# Side-chain changes in a minibinder against oxidized purine nucleoside triphosphate hydrolase

The target was oxidized purine nucleoside triphosphate hydrolase.

Target sequence: MHAGVSFSTRGEVMLSSKLLTLVLVVQPSRVLLGMKKRGFGAGKWNGFGGKVQPGEGIEDAARRELEEESGLTVDTLEKIGNIKFEFVGETQLLDVHIFRADAFNGEPTESEEMRPQWFDHDKIPFSQMWADDILWFPLMFQKKKFLGYFKFQGHDVILSHTLEEVQEL

Starting binder sequence: NKTPDEAMREIMFRLMLKEARRLKRAGGLILADHLISVLEKLYPGYPEMKRKTAEARAELEAAQAAQ

Here is the predicted structure of the unmutated complex.
């Protein structure tokens, strides 16, 4: 089940959506995150991802962005979530498709965008991540699938959200 | 002896509770509320976690009343 098209109660303009990917590389005792070095979300640890290009499949975009930002390639990606992000005062809705990879090839390598680092599960730096991550990482680690919608004011305050576990995406 | 899933659940609970309390102390009461709400839903069948979550909820409510 996905959030449908929404209008405000006063007929306000529908947000245009931007399709993005996010990949989490997960091992039994640790997760790979990257410090975003510049641009949107700079200064926060995150998974690897970015915009889906015209004509590009979403999973293909996820693989491409993972390699560009971390140096890693993967054979198998599992789609585990879809979260939409609205930012007050912005006209774009971010439509983020979230994947999990349990295996990879290569070694994590710093790029111009990201500085990769492994974190033990008990040391995940949630206070230096987007505020929604701590809400859905538990679902990811339990191998659950989820749909979410988060409304942010700025980059640090969640005004409202929904997050639901689903059987399929 | 805990299964990997049980160990992960306990780790995530501890981290989420710690972060909720940190946010409350830092004045981030809205985000702390979101996080405690997730904790209330995520671990309903675990009495010790439920009790600790209720304690954190009470602490948050006291901080909200003092605002």
């Amino acid at each position: 089940m996905h959030a449908g098209v929404s209008f405000s109660t006063r007929g306000e303009v529908m947000l245009s959506s931007k399709l993005l990917t996010l990949v989490l590389v997960v091992q039994p005792s640790r997760v790979l995150l990257g410090m975003k070095k510049r641009g949107f979300g700079a200064g926060k640890w995150n998974g690897f991802g970015g915009k889906v290009q015209p004509g590009e499949g979403i999973e293909d975009a996820a693989r491409r962005e993972l390699e560009e930002e971390s140096g890693l390639t993967v054979d198998t990606l599992e789609k585990i979530g879809n979260i939409k992000f609205e930012f007050v005062g912005e006209t774009q809705l971010l439509d983020v498709h979230i994947f999990r990879a349990d295996a990879f090839n290569g070694e994590p390598t710093e790029s111009e965008e990201m500085r990769p680092q492994w974190f033990d599960h008990d040391k995940i730096p949630f206070s230096q991540m987007w505020a929604d991550d701590i809400l859905w990482f538990p679902l990811m680690f339990q191998k659950k699938k989820f749909l979410g919608y988060f409304k942010f004011q700025g980059h640090d305050v969640i005004l409202s959200h929904t997050l639901e576990e689903v059987q399929e995406l | 002896n805990k299964t990997p899933d049980e160990a992960m659940r306990e780790i995530m609970f501890r981290l989420m509770l710690k972060e909720a309390r940190r946010l409350k102390r830092a004045g981030g009461l809205i985000l702390a509320d979101h996080l405690i709400s997730v904790l209330e839903k995520l671990y309903p069948g675990y009495p010790e976690m439920k009790r600790k979550t209720a304690e954190a909820r009470a602490e948050l409510e006291a901080a909200q009343a003092a605002q």

All structures and binding effects described here were computed, not measured.

## 1. p.Leu35Ile

The p.Leu35Ile mutant was predicted to bind the target far better than the starting design, the initial baseline. In binder helix 2, both Leu35 and Ile35 lay against target Ile134 and Leu135, while binder Leu31 lost its contact with target Ile158. Isoleucine branches closer to the backbone and may have fitted this hydrophobic patch more closely, although the contacts alone did not explain so large a gain. This mutant became the baseline.

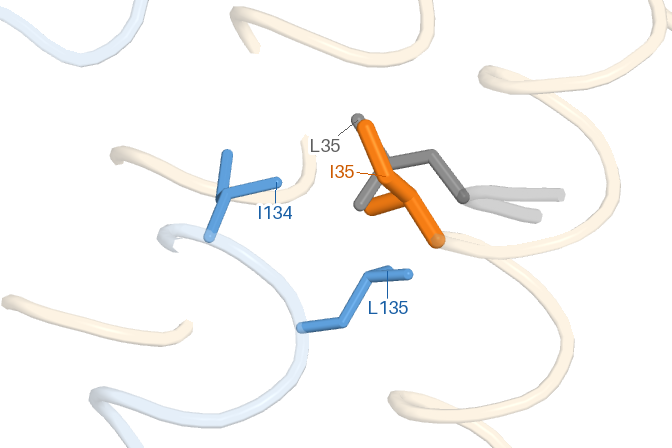
The p.Leu35Ile change, with the old side chain in gray, the new one in orange, and target Ile134 and Leu135 in blue. Only one of the repeated predictions is pictured each time, with dashes for its possible hydrogen bonds; only those that persist from model to model count as bonds in the text.

## 2. p.Leu42Val

Predicted affinity for p.Leu42Val was reduced relative to the baseline. Leu42, in binder helix 2, had rested on target Pro138, whereas valine only grazed target Gln142. Valine is hydrophobic too, but it was probably too short to cover the proline ring. Leucine was retained.

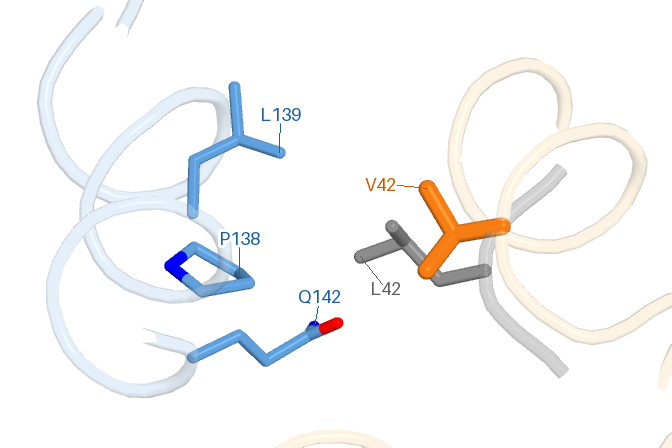
The p.Leu42Val change beside target Pro138, Leu139 and Gln142.

## 3. p.Ser37Ala

The p.Ser37Ala mutant was modelled as probably indistinguishable from the baseline in binding. Neither serine nor alanine at this position in binder helix 2 made a lasting contact with the target, which suggested that the hydroxyl group contributed little to the interface. The change was not carried forward.

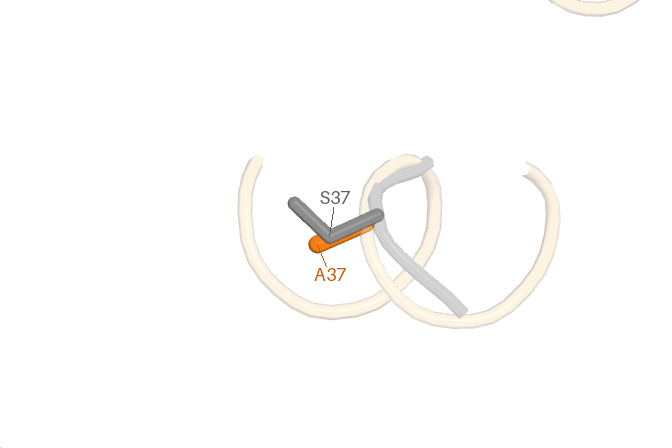
The p.Ser37Ala change, with no target residue near enough to be drawn.

## 4. p.Leu31Phe

According to the prediction, p.Leu31Phe made the binder worse at holding the target. In the baseline, Leu31 of binder helix 2 contacted target Ala131 and Leu135. Phenylalanine kept these partners and also reached target Ile134 and Ile158, but binder His34 lost its packing against target Leu135. The ring may have disturbed its neighbor, so that wider hydrophobic contact did not amount to a better fit. The baseline was kept.

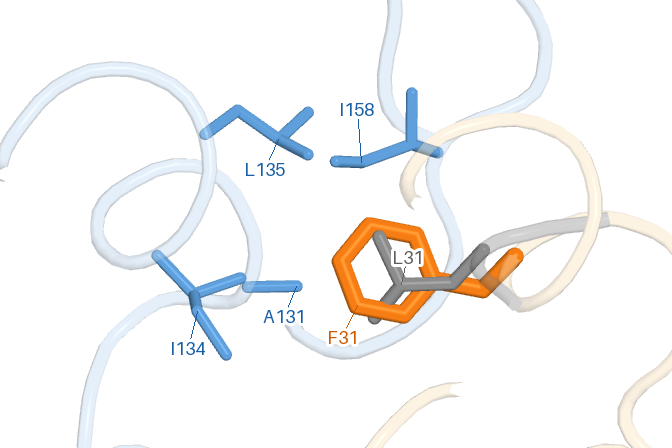
The p.Leu31Phe change among target Ala131, Ile134, Leu135 and Ile158.

## 5. p.Arg22Asn

The computed effect of p.Arg22Asn was to leave binding about as it was. Arg22, in binder helix 1, had only brushed target Ser127, and asparagine had no persistent target partner. Elsewhere, binder Tyr43 gained a hydrogen bond to target Gln142, with no evident net benefit. A smaller polar residue seemed to be tolerated at this edge of the interface, but arginine stayed in the baseline.

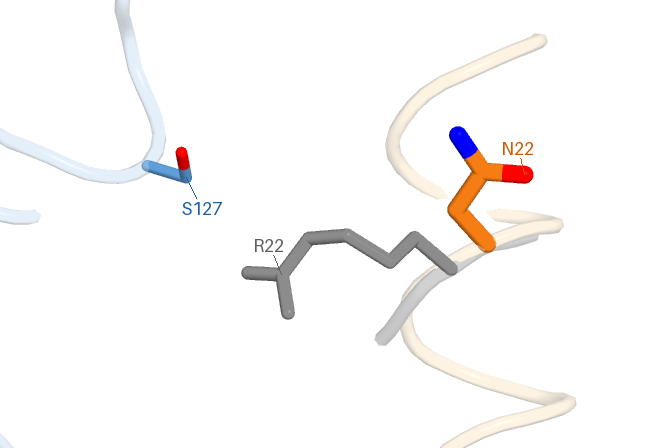
The p.Arg22Asn change near target Ser127.

## 6. p.Met16Asp

The p.Met16Asp mutant was predicted to bind far worse than the baseline. Met16, in binder helix 1, had packed against target Ile134 and Pro138. The mutant could not be placed reliably on the target, so its contacts were unknown. A short, charged side chain would be expected both to give up that packing and to be costly to bury against a nonpolar surface. Methionine was retained.

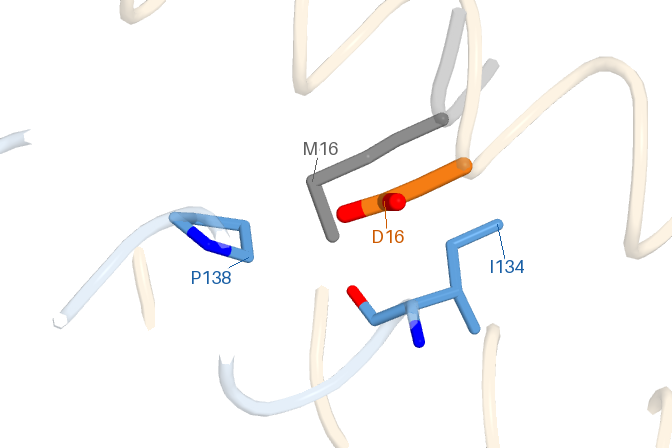
The p.Met16Asp change with target Ile134 and Pro138.

## 7. p.Val38Tyr

For p.Val38Tyr, predicted affinity was compromised. Val38, in binder helix 2, had sat against target Leu135. Tyrosine preserved that contact and added a hydrogen bond to the backbone of the same residue. The bond apparently did not repay the cost of fitting a large ring where a compact side chain had sufficed, and the change was set aside.

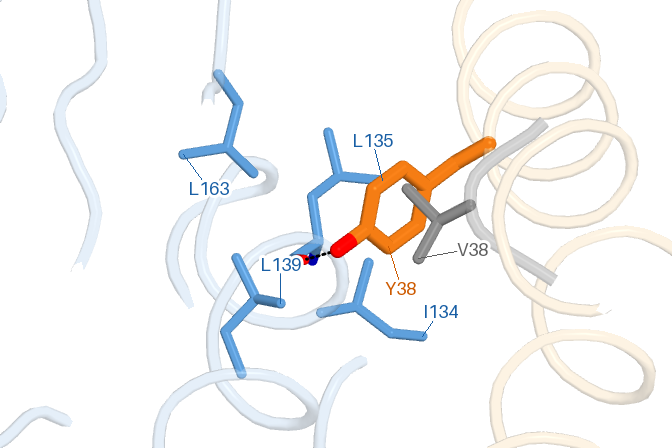
The p.Val38Tyr change beside target Ile134, Leu135, Leu139 and Leu163.

## 8. p.Leu15Lys

Modelled binding of p.Leu15Lys was probably looser than that of the baseline. Leu15, in binder helix 1, had contacted target Asp122 and Phe126. Lysine kept both, reached target Ile124 and hydrogen-bonded to the Asp122 backbone, while binder Lys41 gained a hydrogen bond to the backbone of target Leu163. These additions may have been outweighed by partial burial of a charge, or by a poorer fit to the target's aromatic ring. Leucine was retained.

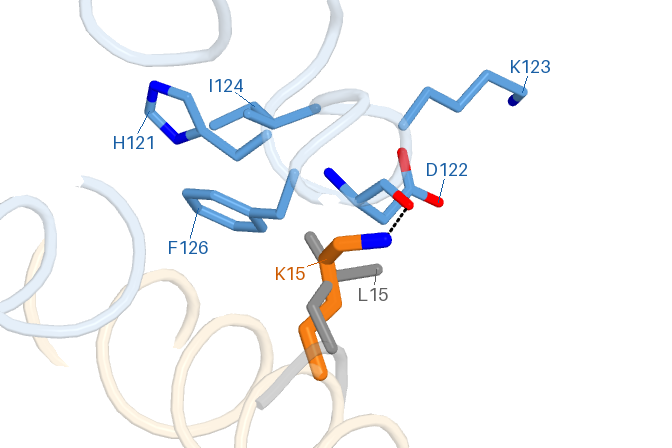
The p.Leu15Lys change with target His121, Asp122, Lys123, Ile124 and Phe126.

## 9. p.Leu15Tyr

In the prediction, p.Leu15Tyr left the binder far worse at holding the target. Tyrosine still met target Phe126 and formed a hydrogen bond to the backbone of target Ile124, but it lacked leucine's contact with target Asp122. The rigid ring probably could not settle into the space that leucine had occupied. As with lysine, a new hydrogen bond did not compensate, and the baseline stood.

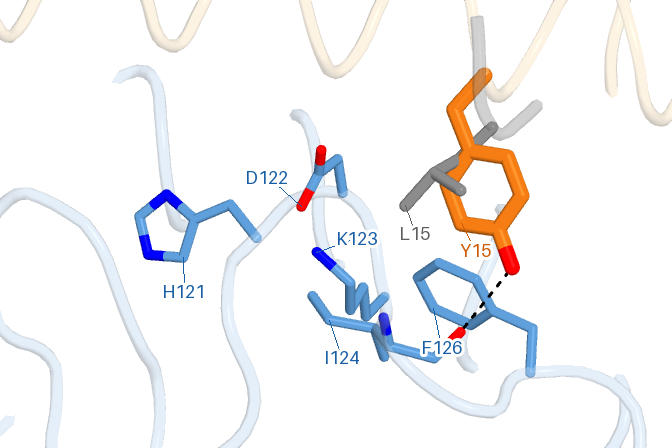
The p.Leu15Tyr change near target Asp122, Ile124 and Phe126.

## 10. p.Glu19Asp

The effect of p.Glu19Asp was a large reduction in predicted binding. Glu19, in binder helix 1, had lain against target Ile134, and no dependable arrangement of the complex emerged with aspartate. Because the change preserved the charge and removed a methylene group, side-chain length was the likely issue: glutamate can offer its nonpolar stem to isoleucine while keeping its carboxylate in water. Glutamate was retained.

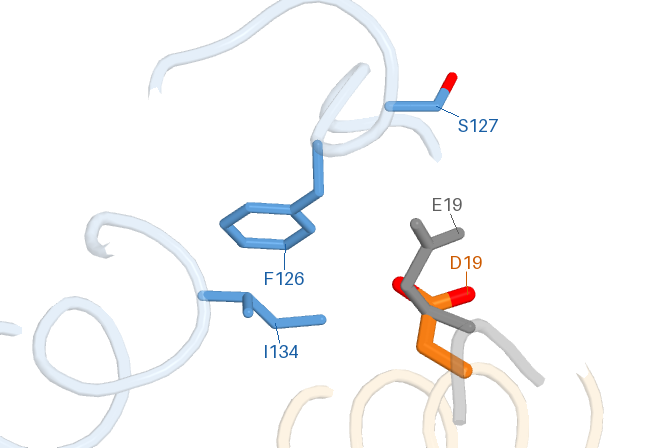
The p.Glu19Asp change with target Phe126, Ser127 and Ile134.

## 11. p.Leu42His

Computed affinity for p.Leu42His fell below that of the baseline. Histidine gave up leucine's packing against target Pro138 for glancing contacts with target Leu139, Leu163 and Glu165. Binder Tyr43 now met Pro138, and binder Met12 gained target His121 but lost target Phe126. Together with the valine result, this suggested that position 42 needed both the reach and the nonpolar character of leucine. The change was not adopted.

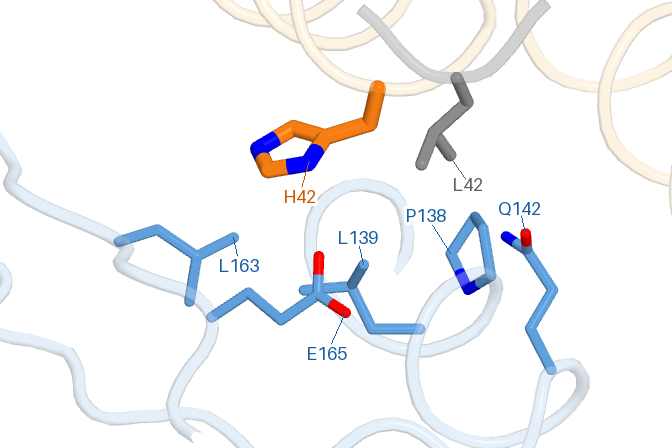
The p.Leu42His change among target Pro138, Leu139, Gln142, Leu163 and Glu165.

## 12. p.Leu15Phe

The p.Leu15Phe mutant was predicted to bind the target far worse than the baseline. Phenylalanine packed against target Ile124 and Phe126 and, like tyrosine, lost the contact that leucine had made with target Asp122. Since both aromatic residues fared very poorly, the ring itself was a more likely cause than the tyrosine hydroxyl. Leucine again remained.

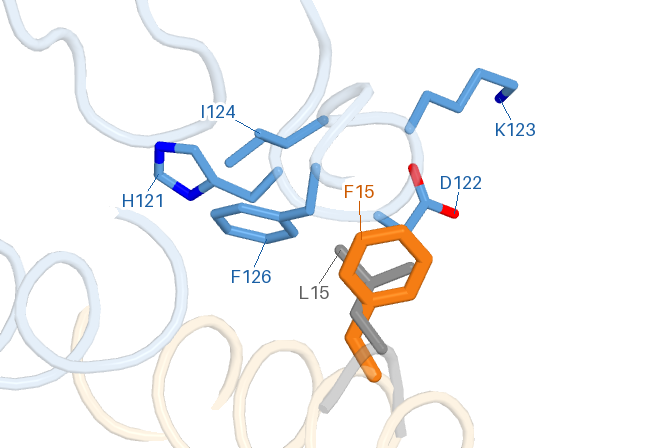
The p.Leu15Phe change beside target Asp122, Ile124 and Phe126.

## 13. p.Ala7Glu

The p.Ala7Glu mutant was modelled as probably binding more tightly than the baseline. Neither residue at this position, early in binder helix 1, touched the target consistently, so the contacts did not explain the gain. Glutamate might have acted through longer-range electrostatics or by stabilizing the binder's own helix. The change was carried forward, giving a baseline of p.Ala7Glu/p.Leu35Ile.

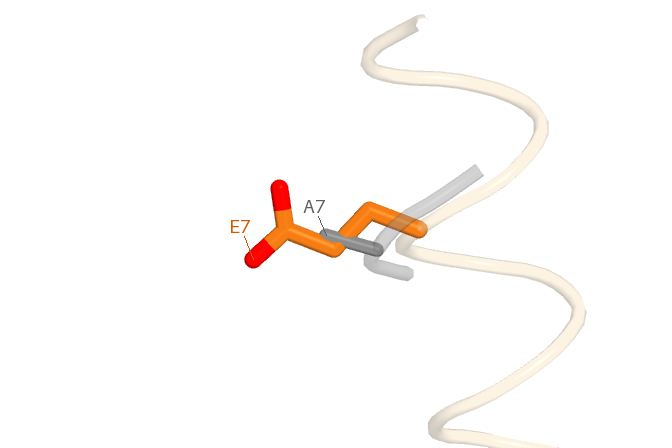
The p.Ala7Glu change, with no target residue close enough to be shown.

## 14. p.Glu19Thr

According to the prediction, p.Glu19Thr made the binder far worse at holding the target. Threonine contacted target Ile134 just as glutamate had, so no lost partner accounted for the result. Threonine shares aspartate's short reach, and both are less favorable in a helix than glutamate. Either property could have underlain the large losses at this position. The baseline was unchanged.

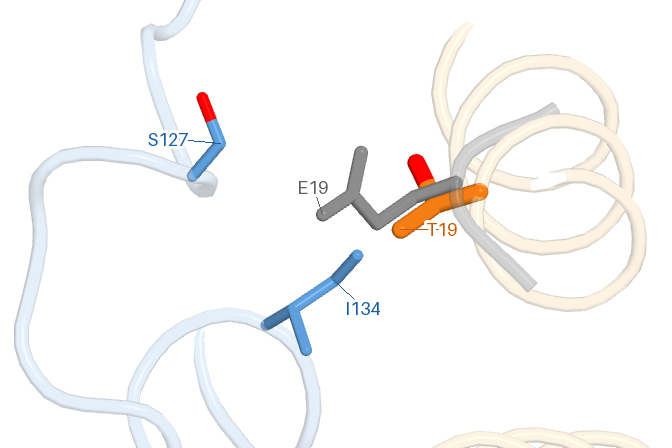
The p.Glu19Thr change near target Ser127 and Ile134.

## 15. p.Tyr43Glu

The computed effect of p.Tyr43Glu was to reduce binding. Tyr43, in the binder loop after helix 2, had lightly touched target Pro138 and Gln142. Glutamate made no stable target contact, and neighboring binder Leu42 lost its packing against Pro138. Tyrosine may therefore have mattered mainly by helping to hold that leucine in place. It was retained.

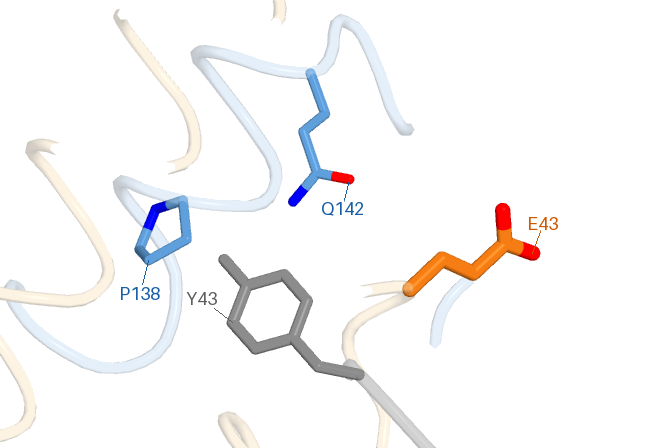
The p.Tyr43Glu change with target Pro138 and Gln142.

## 16. p.Met8Ile

Predicted affinity for p.Met8Ile was essentially unaltered. At this position in binder helix 1, methionine and isoleucine both lay against target His121 and Phe141. These rings appeared to accept either a flexible or a branched hydrophobic partner. With no clear advantage to the change, the baseline kept methionine.

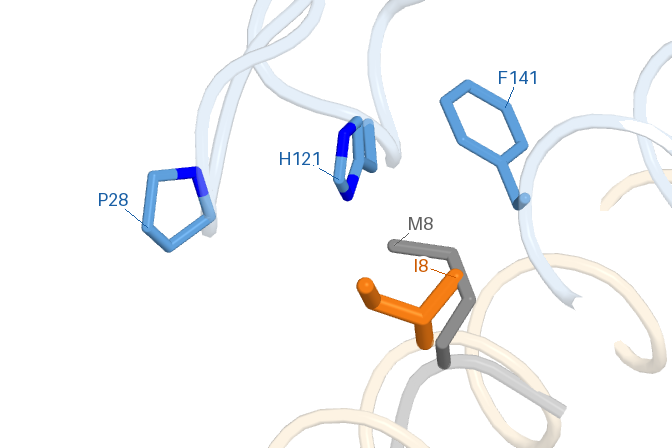
The p.Met8Ile change beside target Pro28, His121 and Phe141.

## 17. p.Leu31Ile

Modelled binding of p.Leu31Ile was probably looser than that of the baseline. Binder Leu31 had packed against target Ala131, whereas isoleucine only skimmed target Ala131, Asp156 and Ile158. Moving the branch toward the backbone seemed to weaken the existing contact without supplying a firm replacement. The same exchange that had helped at binder position 35 thus did not transfer here, and it was not kept.

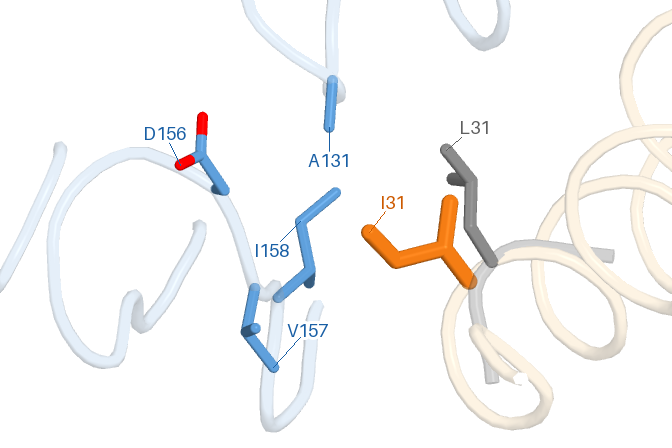
The p.Leu31Ile change among target Ala131, Asp156, Val157 and Ile158.

## 18. p.Arg22Phe

In the prediction, p.Arg22Phe left the binder worse at holding the target. Phenylalanine lost arginine's marginal contact with target Ser127 and found no other steady partner. Asparagine had lost the same contact without penalty, so that loss was not a sufficient explanation. A bulky hydrophobic ring may simply have been unsuited to this peripheral position. Arginine was retained.

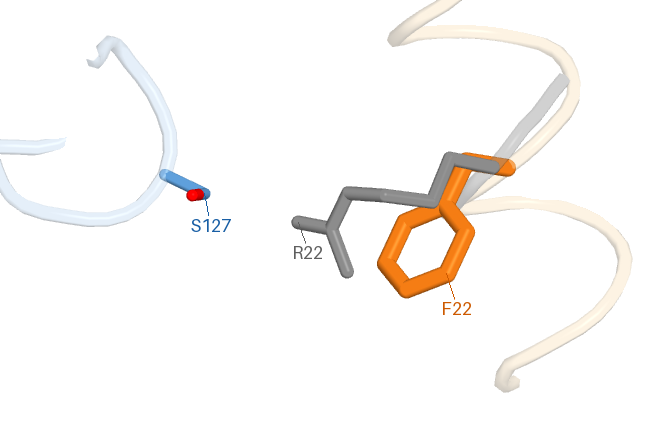
The p.Arg22Phe change near target Ser127.

## 19. p.Leu31Asn

The effect of p.Leu31Asn was a large boost in predicted binding. In place of leucine's packing against target Ala131, asparagine formed hydrogen bonds to the backbone of target Asp156 and Ile158, both in a strand. Binder Glu19 and Arg22 also gained packing against target Ser127, as did binder Ile30 against target Val157.

An amide can both donate and accept hydrogen bonds, which suits it to the free backbone groups of a strand. Leucine, isoleucine and phenylalanine side chains can do neither, which plausibly explained why all three ranked below asparagine. The change was carried forward.

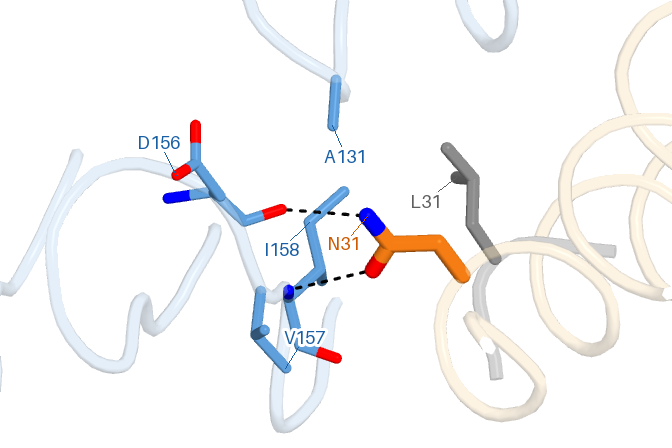
The p.Leu31Asn change with target Ala131, Asp156, Val157 and Ile158.

## Final design and target preferences

The best design overall was p.Ala7Glu/p.Leu31Asn/p.Leu35Ile. It was predicted to bind far better than the starting design, and its interface was modelled with confidence.

Final binder sequence: NKTPDEEMREIMFRLMLKEARRLKRAGGLINADHIISVLEKLYPGYPEMKRKTAEARAELEAAQAAQ

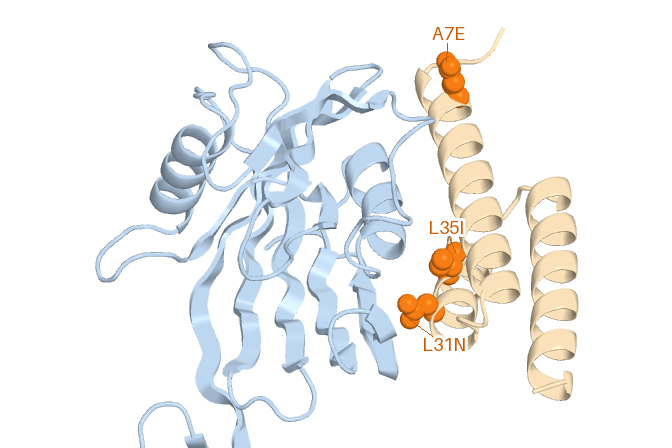
The whole final complex, with the target in pale blue, the binder in pale orange, and the side chains that differ from the start as orange spheres.

The predictions favored a closely fitted hydrophobic face spread over two binder helices. In helix 1, Leu15 met target Asp122 and Phe126, Met16 covered target Ile134 and Pro138, and the long side chain of Glu19 reached target Ser127 and Ile134. Binder position 8 accepted methionine or isoleucine against target His121 and Phe141. Binder Ile11 and Met12 extended this face but were not varied. In helix 2, the preferred residues were aliphatic: Ile35 against target Ile134 and Leu135, compact Val38 against target Leu135, and Leu42 against target Pro138, apparently supported by binder Tyr43.

Beside the target strand, the predictions favored polar groups able to pair with the backbone. Binder Asn31 bonded to target Asp156 and Ile158, and binder His34, which was not varied, bonded to the Ile158 backbone and to target His161. Away from the core, glutamate was preferred to alanine at binder position 7, arginine or asparagine served at position 22, and serine or alanine served at position 37.

The predictions argued against aromatic replacements at binder positions 15, 22, 31 and 38, against the charged residues tried at positions 15, 16 and 43, and against shorter side chains at position 19. Isoleucine at position 31 and valine or histidine at position 42 were also disfavored. Added hydrogen bonds did not rescue the changes at positions 15 and 38; they accompanied a predicted gain only where a small amide met the target strand and the hydrophobic core stayed intact.